The target is a bacterial MIP18 family-like domain-containing protein.

Target sequence: MSDKLPEEVIPLAESGGERQPEAKRTDGKSHVDSAPGDTTDLLKESVVAALKTVYDPEIPVNIYELGLIYNIIIDEDQNVHVDMTLTSPACPAAQELPAAARRSIEHIQEVKSAHIEIVFDPPWGPDKMSDVAKVELGFM

Starting nanobody, numbered sequentially along the chain: EVQLVESGGGLVQAGESLRLSCAASGSISDSNYQGWYRQPPGKQREGVAAIIAREPTIYAESVKGRFAISKANAKNTVYLQMNSLRPEDTAVYYCKVSTTDDRYWGQGTQVTVSS

Here is the predicted structure of the unmutated complex.
Amino acid sequence: MSDKLPEEVIPLAESGGERQPEAKRTDGKSHVDSAPGDTTDLLKESVVAALKTVYDPEIPVNIYELGLIYNIIIDEDQNVHVDMTLTSPACPAAQELPAAARRSIEHIQEVKSAHIEIVFDPPWGPDKMSDVAKVELGFM
Amino acid sequence: EVQLVESGGGLVQAGESLRLSCAASGSISDSNYQGWYRQPPGKQREGVAAIIAREPTIYAESVKGRFAISKANAKNTVYLQMNSLRPEDTAVYYCKVSTTDDRYWGQGTQVTVSS
């Protein structure tokens, strides 16, 4: 009996429409996620995965877990815009990290283009790091 | 190429203080990561404190309020002030410094806290 054996609400045919993408009960204001089953939602997961492959050259943590990514927006034409910060305004990697992040996103087949905007407000601090990053650095 | 030498370890009684120093053979002013790690007997190395970027610090939960990391760029030295020491702080303490090109570790200094 699977009147919904991965279906309706969802996977049947699914879920493409925006039939009611507001199954998001925990949304804050995040720009990262949208309703499940949305094509943009799947692409956003791929963008996050790509950013997790890019590492800070001095801090052995990927830039997503380090908390350098402030915003990810994917428009209807699959252009990706990312607001990214650096651990310091004088960071020697200020050119290389954004370029690496952009390339990692551009390698995603569905992505038409990627643009990285460097922002410094709010300033980065260790409180932006995820628990995963703290574990990788050996602090948890 | 930078070499790191830790000093200041030793045997102390619980409740006492020690200050560890990590002297670098070259400039550390451009490093974005300087930290202290420790390896307790029979356990894996764990983070103690770090300066990330130029000022922000992070501490292991077990040392917050008791330990303080600092640096003096003019002396190319990273410090760990350890107050209110406990037997469970017994470990070999290692200094780590990372730059864009390289990651450096010291040889370690023993800290033993007797009850």
């Amino acid at each position: 009996m699977s009147d919904k054996l991965p279906e309706e609400v969802i996977p049947l045919a699914e879920s493409g429409g925006e039939r009611q993408p507001e199954a998001k009960r925990t949304d804050g204001k995040s720009h990262v996620d949208s309703a499940p089953g949305d094509t943009t939602d799947l692409l956003k997961e791929s963008v996050v995965a790509a950013l997790k492959t890019v590492y800070d050259p001095e801090i052995p943590v990927n830039i997503y877990e380090l908390g350098l990514i402030y915003n990810i927006i994917i428009d209807e034409d699959q252009n990706v815009h990312v607001d990214m910060t650096l651990t310091s305004p004088a960071c020697p990697a200020a050119q290389e990290l954004p370029a690496a992040a952009r390339r990692s996103i551009e390698h995603i087949q569905e992505v038409k283009s990627a643009h990285i905007e460097i922002v410094f407000d709010p300033p980065w601090g260790p409180d932006k790091m995820s628990d995963v990053a703290k574990v990788e650095l050996g602090f948890m | 190429e930078v070499q790191l030498v830790e000093s200041g370890g030793g045997l102390v009684q619980a409740g006492e203080s020690l200050r560890l120093s990590c002297a670098a053979s070259g400039s550390i002013s451009d490093s974005n990561y300087q930290g202290w790690y420790r390896q307790p007997p029979g356990k894996q190395r764990e983070g103690v404190a770090a300066i990330i970027a130029r000022e922000p610090t992070i501490y292991a939960e077990s040392v917050k309020g008791r330990f303080a990391i600092s640096k003096a760029n003019a002396k190319n030295t990273v410090y760990l002030q350890m107050n209110s020491l406990r037997p469970e702080d017994t470990a070999v303490y290692y200094c780590k410094v990372s730059t864009t090109d390289d990651r450096y570790w010291g040889q370690g200094t023993q800290v033993t806290v007797s009850s």

All structures and binding effects described here are computed, and none has been measured.

Is the T57D/Y59F/R103N design worth synthesizing if the goal is tighter binding?

Prediction: No, it probably binds worse than the starting nanobody. Binder T57 and Y59 in CDR2 only graze target P126 and F139, respectively, and R103 in CDR3 lies lightly against target D56, P57 and P60. The new design has no reliable pose, so the contacts cannot explain the loss.

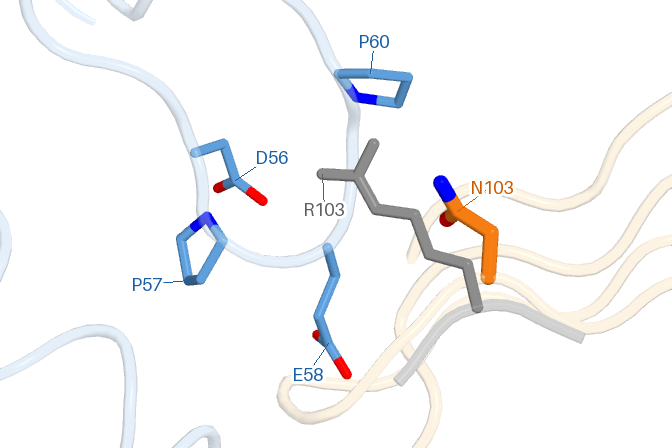
R103N beside target D56, P57, E58 and P60, with the old side chain gray, the new one orange and the target's residues blue. Each close-up shows one of several predicted models, with close polar atoms joined by dashes; only those that persist from model to model count as bonds in the text.

Does T99H/R103T bring about stronger binding than the best design so far?

Prediction: No, binding should be about the same. In CDR3, H99 brushes target E58 much as threonine did, while T103 gives up the arginine's faint contacts. Neither position seems to contribute much in this setting, and the starting sequence stays.

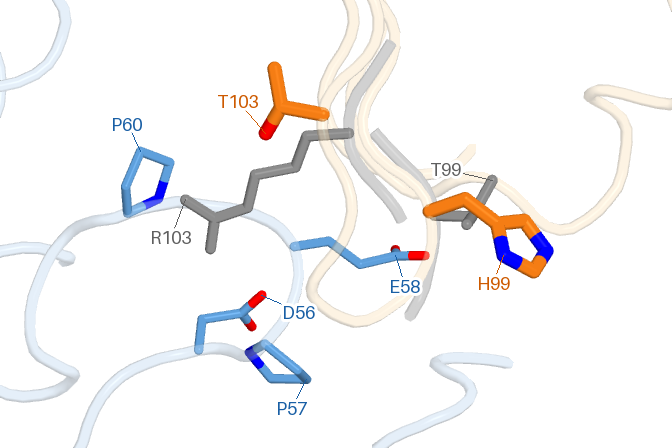
T99H and R103T near target D56, P57, E58 and P60.

Imagine a design that differs from the best so far only by A53G/P56N. How would its affinity compare?

Prediction: Higher affinity is expected, and both CDR2 replacements are carried forward. G53 only skims target T87 and S88, where alanine rested on T87. N56 keeps the proline's contact with target P126 and adds W124, while binder I52 trades target M129 for T87. Removing a methyl group and a rigid ring may let the loop settle more closely, though neither replacement is tested alone.

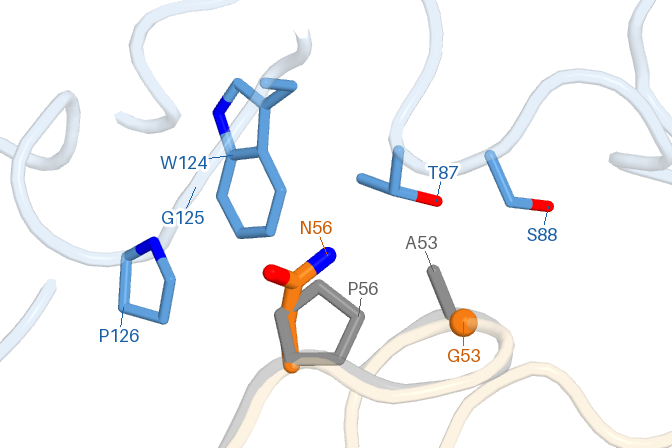
P56N and A53G near target T87, S88, W124 and P126, with the old binder laid onto the new pose.

Should Y33F/I58V/S98K bind worse than the best design so far?

Prediction: Yes, far worse. In CDR1, Y33 lies against target I59 and L137, whereas F33 makes only glancing contacts. In CDR2, the shorter V58 keeps target F139 but exchanges M129 for P126. In CDR3, K98 hydrogen-bonds to the backbone of target P57, where serine bonded to that of E58. Binder R103 loses the hold it now has on those residues, possibly displaced by the lysine, and I52 leaves target T87.

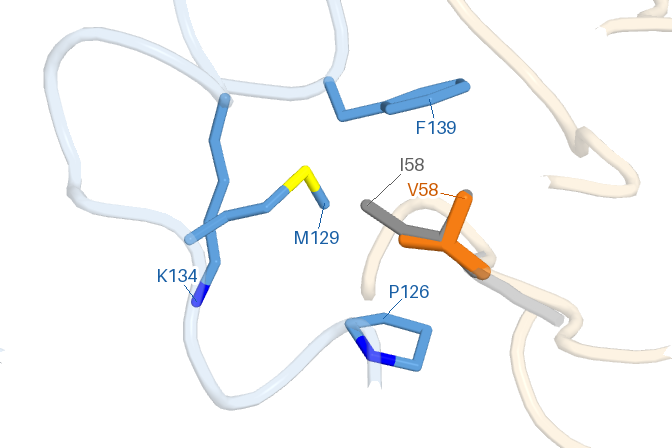
I58V among target P126, M129, K134 and F139.

Is S98G/T100G/D101G worth making in pursuit of tighter binding?

Prediction: Yes, it likely binds better, and it becomes the best design so far. Position 98 gives up its hydrogen bond to target E58, but G100 and G101 now bond to E58 through their backbones, where the old residues made little or no contact. Binder R103 gains a bond to the backbone of target D56 and contact with P60, and I52 regains target M129. Glycine's flexibility plausibly lets CDR3 curl around the glutamate, and losing D101 may also ease charge repulsion.

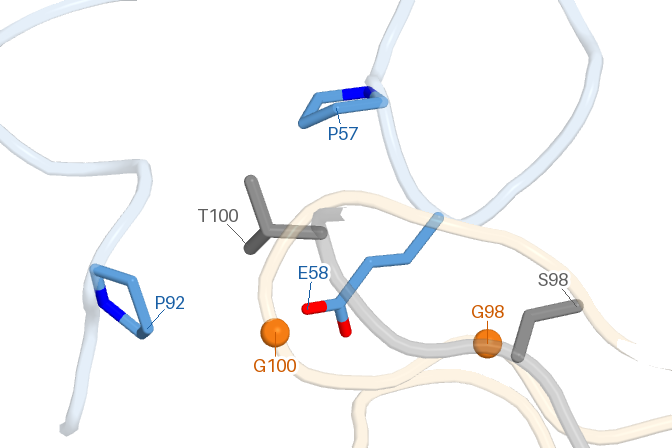
T100G and S98G near target P57, E58 and P92.

Does N32K/T99K strengthen binding relative to the best design so far?

Prediction: No, binding is expected to weaken. In CDR1, K32 forms a salt bridge with target D56 and keeps its backbone bond to E58, but loses the asparagine's side-chain bond to it. K99 stays marginal, and binder G101 loses its own bond to E58. Complementary charge apparently does not make up for the disturbed hydrogen bonding.

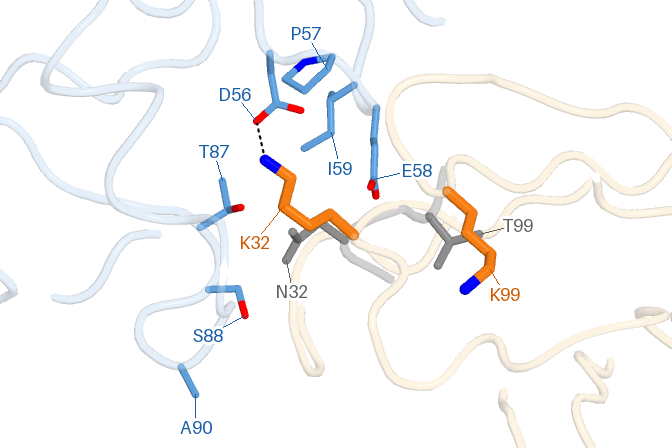
N32K and T99K near target D56, P57, E58 and I59.

Suppose the best design so far acquires N32M/K96F/D102P. How would its affinity compare?

Prediction: It should be roughly unchanged, so the replacements are not kept. M32 retains the backbone bond to target E58 and lies against E58, C91 and P92, while F96 and P102 in CDR3 lose already faint contacts. Binder Y33 moves from target L137 toward E58 and P60, and framework Y37 packs against L137. The added packing may offset the bonds to E58 lost from the binder's N32 side chain and G101.

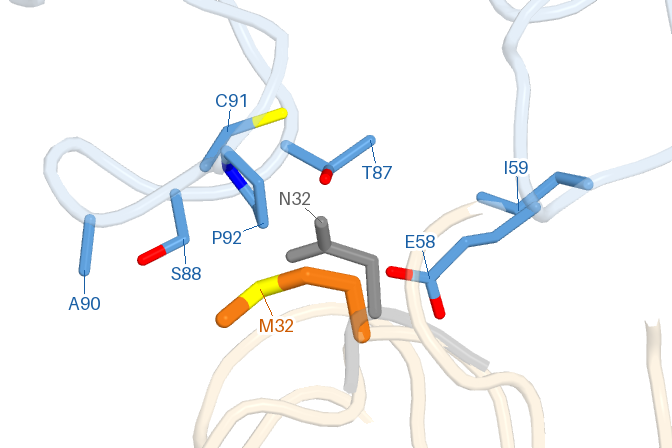
N32M beside target E58, C91 and P92.

Would T99E/G100H bind less well than the best design so far?

Prediction: Yes, it should bind worse. H100 loses the glycine's backbone bond to target E58, and binder G101 loses its bond too. E99 hardly contacts the target but puts a negative charge near E58. Repulsion, a loop shape that needs glycine, or both could be responsible.

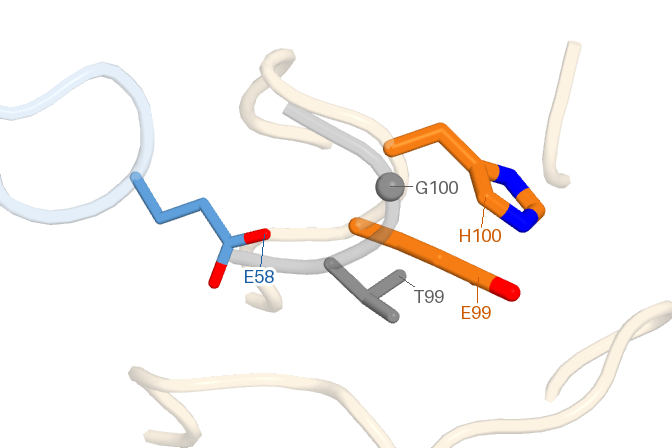
G100H and T99E near target E58.

If tighter binding is the aim, does S31Y/N56F/G101W merit synthesis?

Prediction: No, it probably binds far worse. Y31 in CDR1 finds no lasting contact, where serine grazed target E58. F56 adds target G125 to the asparagine's contacts, and W101 rests on target P57 instead of bonding to E58. Binder G100 also loses E58, R103 its bond to target D56, and I52 its contact with target T87. The aromatic surface seems a poor exchange for those interactions.

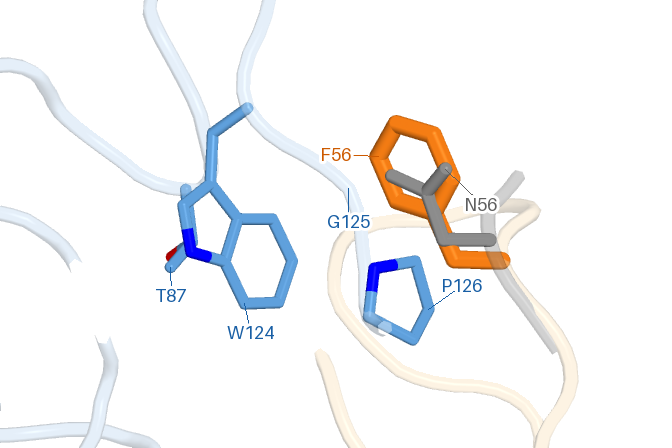
N56F beside target T87, W124, G125 and P126.

Does G98L/G100S give stronger binding than the best design so far?

Prediction: No, a large weakening is expected. L98 gains contact with target P60, but S100 and G101 no longer bond to target E58, and binder R103 loses its bonds to the backbone of target D56 and P57. Adding side chains here probably distorts CDR3 as a whole.

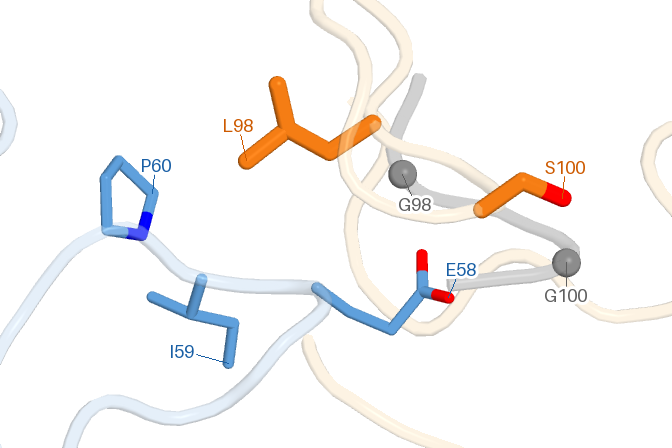
G98L and G100S near target E58, I59 and P60.

Picture the best design so far with I58V/K96M. Where would its affinity stand?

Prediction: It should be lower. M96 settles against target P60, which lysine only brushed. V58 keeps target P126 and F139 but falls short of M129, as it did before. Isoleucine's extra carbon may help fill this hydrophobic patch, although valine is never tested alone.

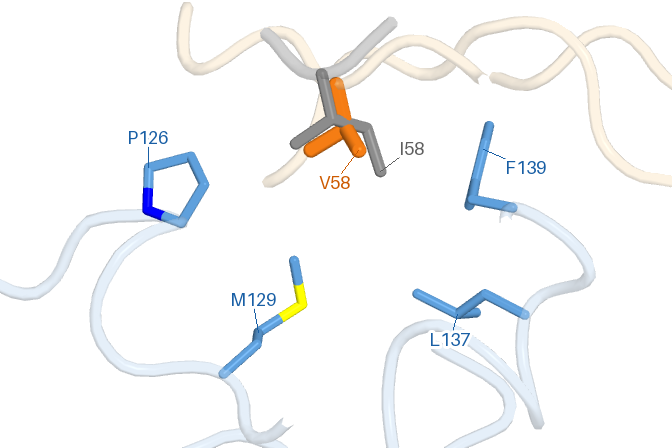
I58V among target P126, M129, L137 and F139.

In deciding what to keep, should we expect Y33H/R103Y to bind worse than the best design so far?

Prediction: Yes, much worse. H33 keeps target I59 and gains a bond to the E58 backbone, but loses L137. Y103 retains only target P60, giving up the arginine's bonds to the D56 and P57 backbone, and binder I52 loses target T87. Arginine's long reach and hydrogen-bond donors probably matter more now that CDR3 contains the glycines.

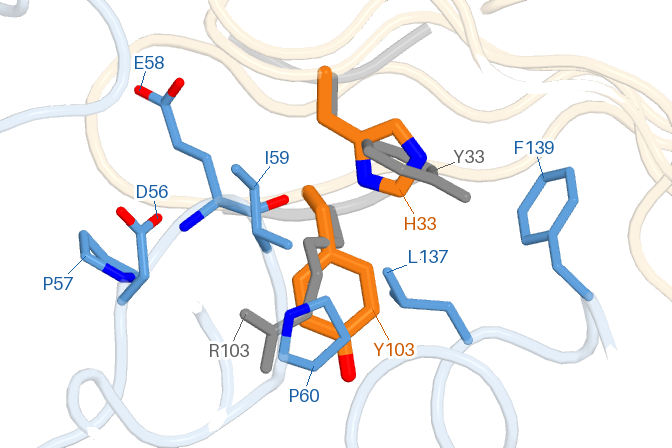
R103Y and Y33H near target D56, P57, E58, I59, P60 and L137.

Is Y33I/G98E/R103K a design to synthesize for tighter binding?

Prediction: No, it likely binds far worse, and the pose shifts. I33 touches target P60 rather than I59 and L137, and E98 brings an acidic side chain to the edge of the target's acidic loop, only grazing P60. K103 holds no steady contact, suggesting that positive charge alone may not replace arginine. Binder I52 also comes away from target T87 and W124.

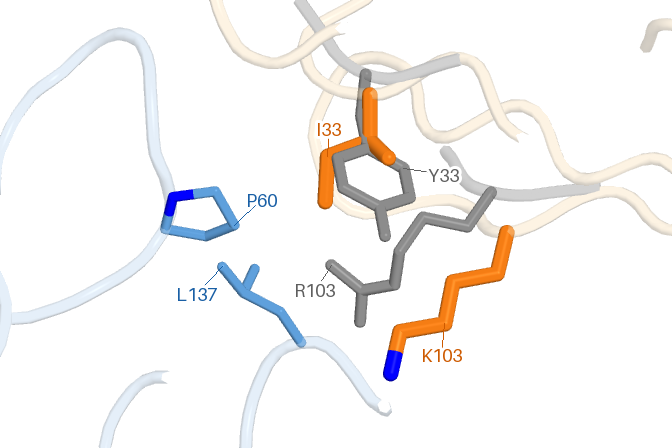
R103K and Y33I near target P60 and L137, with the old binder laid onto the new pose.

Does D30Y/R54S/Y59R improve on the binding of the best design so far?

Prediction: No, binding should be comparable, and the replacements are dropped. Y30 in CDR1 reaches target P92, where aspartate skimmed E58. In CDR2, S54 and R59 remain as peripheral as their predecessors, near target S88 and F139 respectively. These rim positions appear tolerant.

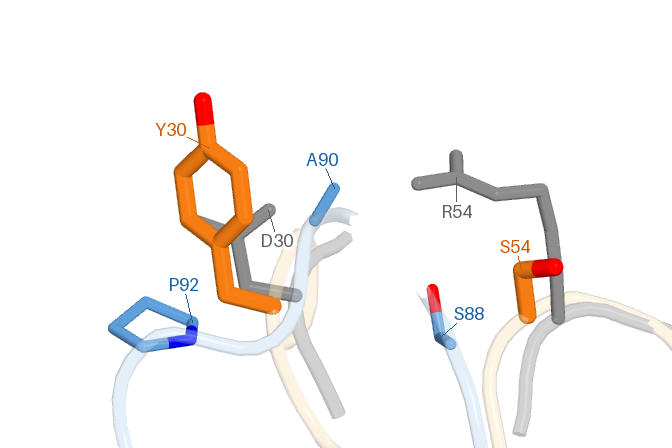
D30Y and R54S near target S88, A90 and P92.

Consider adding only S31L/G53V to the best design so far. How would affinity compare?

Prediction: It should be much lower, with no dependable pose. Binder S31 lies lightly against target E58, and G53 against target T87 and S88. A branched valine might crowd that loop, but without new contacts to inspect, this remains a guess.

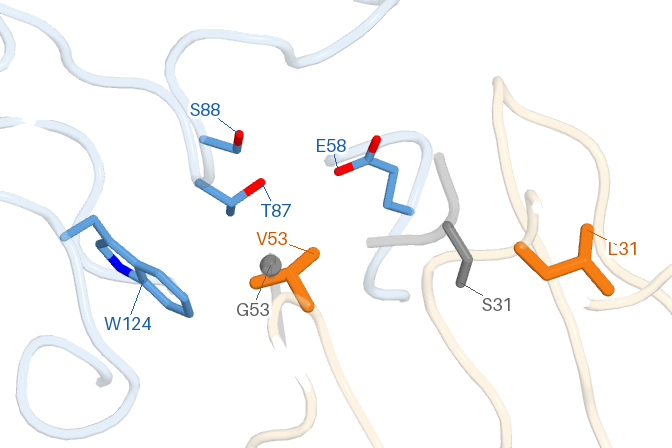
G53V and S31L near target E58, T87, S88 and W124.

Should I52P/G100S bind more weakly than the best design so far?

Prediction: Yes, far more weakly, and no convincing pose emerges. Binder I52 nestles among target I59, T87, W124 and M129, while G100 bonds to target E58. Proline would shrink that hydrophobic contact and constrain CDR2, and serine could disturb CDR3, but their effects cannot be separated.

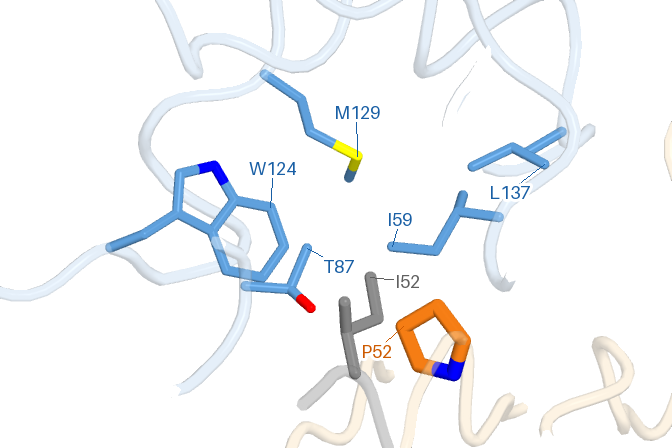
I52P among target I59, T87, W124, M129 and L137.

The best design overall carries A53G/P56N/S98G/T100G/D101G. It is predicted to bind far better than the starting nanobody, with moderate confidence in the modelled interface.

Final sequence: EVQLVESGGGLVQAGESLRLSCAASGSISDSNYQGWYRQPPGKQREGVAAIIGRENTIYAESVKGRFAISKANAKNTVYLQMNSLRPEDTAVYYCKVGTGGDRYWGQGTQVTVSS

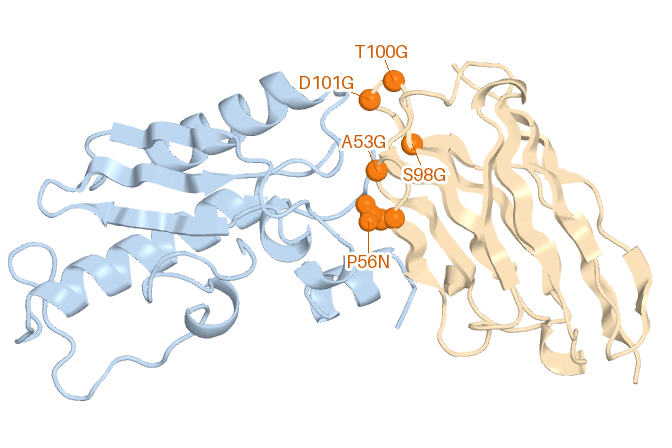
The final complex, with the target pale blue, the binder pale orange and the side chains that differ from the start as orange spheres.

Against the target's D56 to P60 loop, the predictions favor hydrogen bonds from a flexible CDR3. Binder G100 and G101 hold target E58 through their backbones, joined by N32, while R103 bonds to the backbone of target D56 and P57. Glycine at 98 accompanies this arrangement.

On the neighboring hydrophobic surface, they favor isoleucine at binder 52 against target I59, T87, W124 and M129, isoleucine at 58 against target P126, M129 and F139, and tyrosine at 33 against target I59 and L137. Binder G53 and N56 suit CDR2 as a pair. Binder A50 rests on target F139, and framework Y37 and G47 bond to the backbone of target L137 and G138, though none of these is varied.

The predictions argue against side chains at the CDR3 glycines, acidic residues near target E58, valine at binder 53 or 58, and replacing Y33, I52 or the engaged R103. Because every design combines replacements, these preferences are inferred from groups of changes.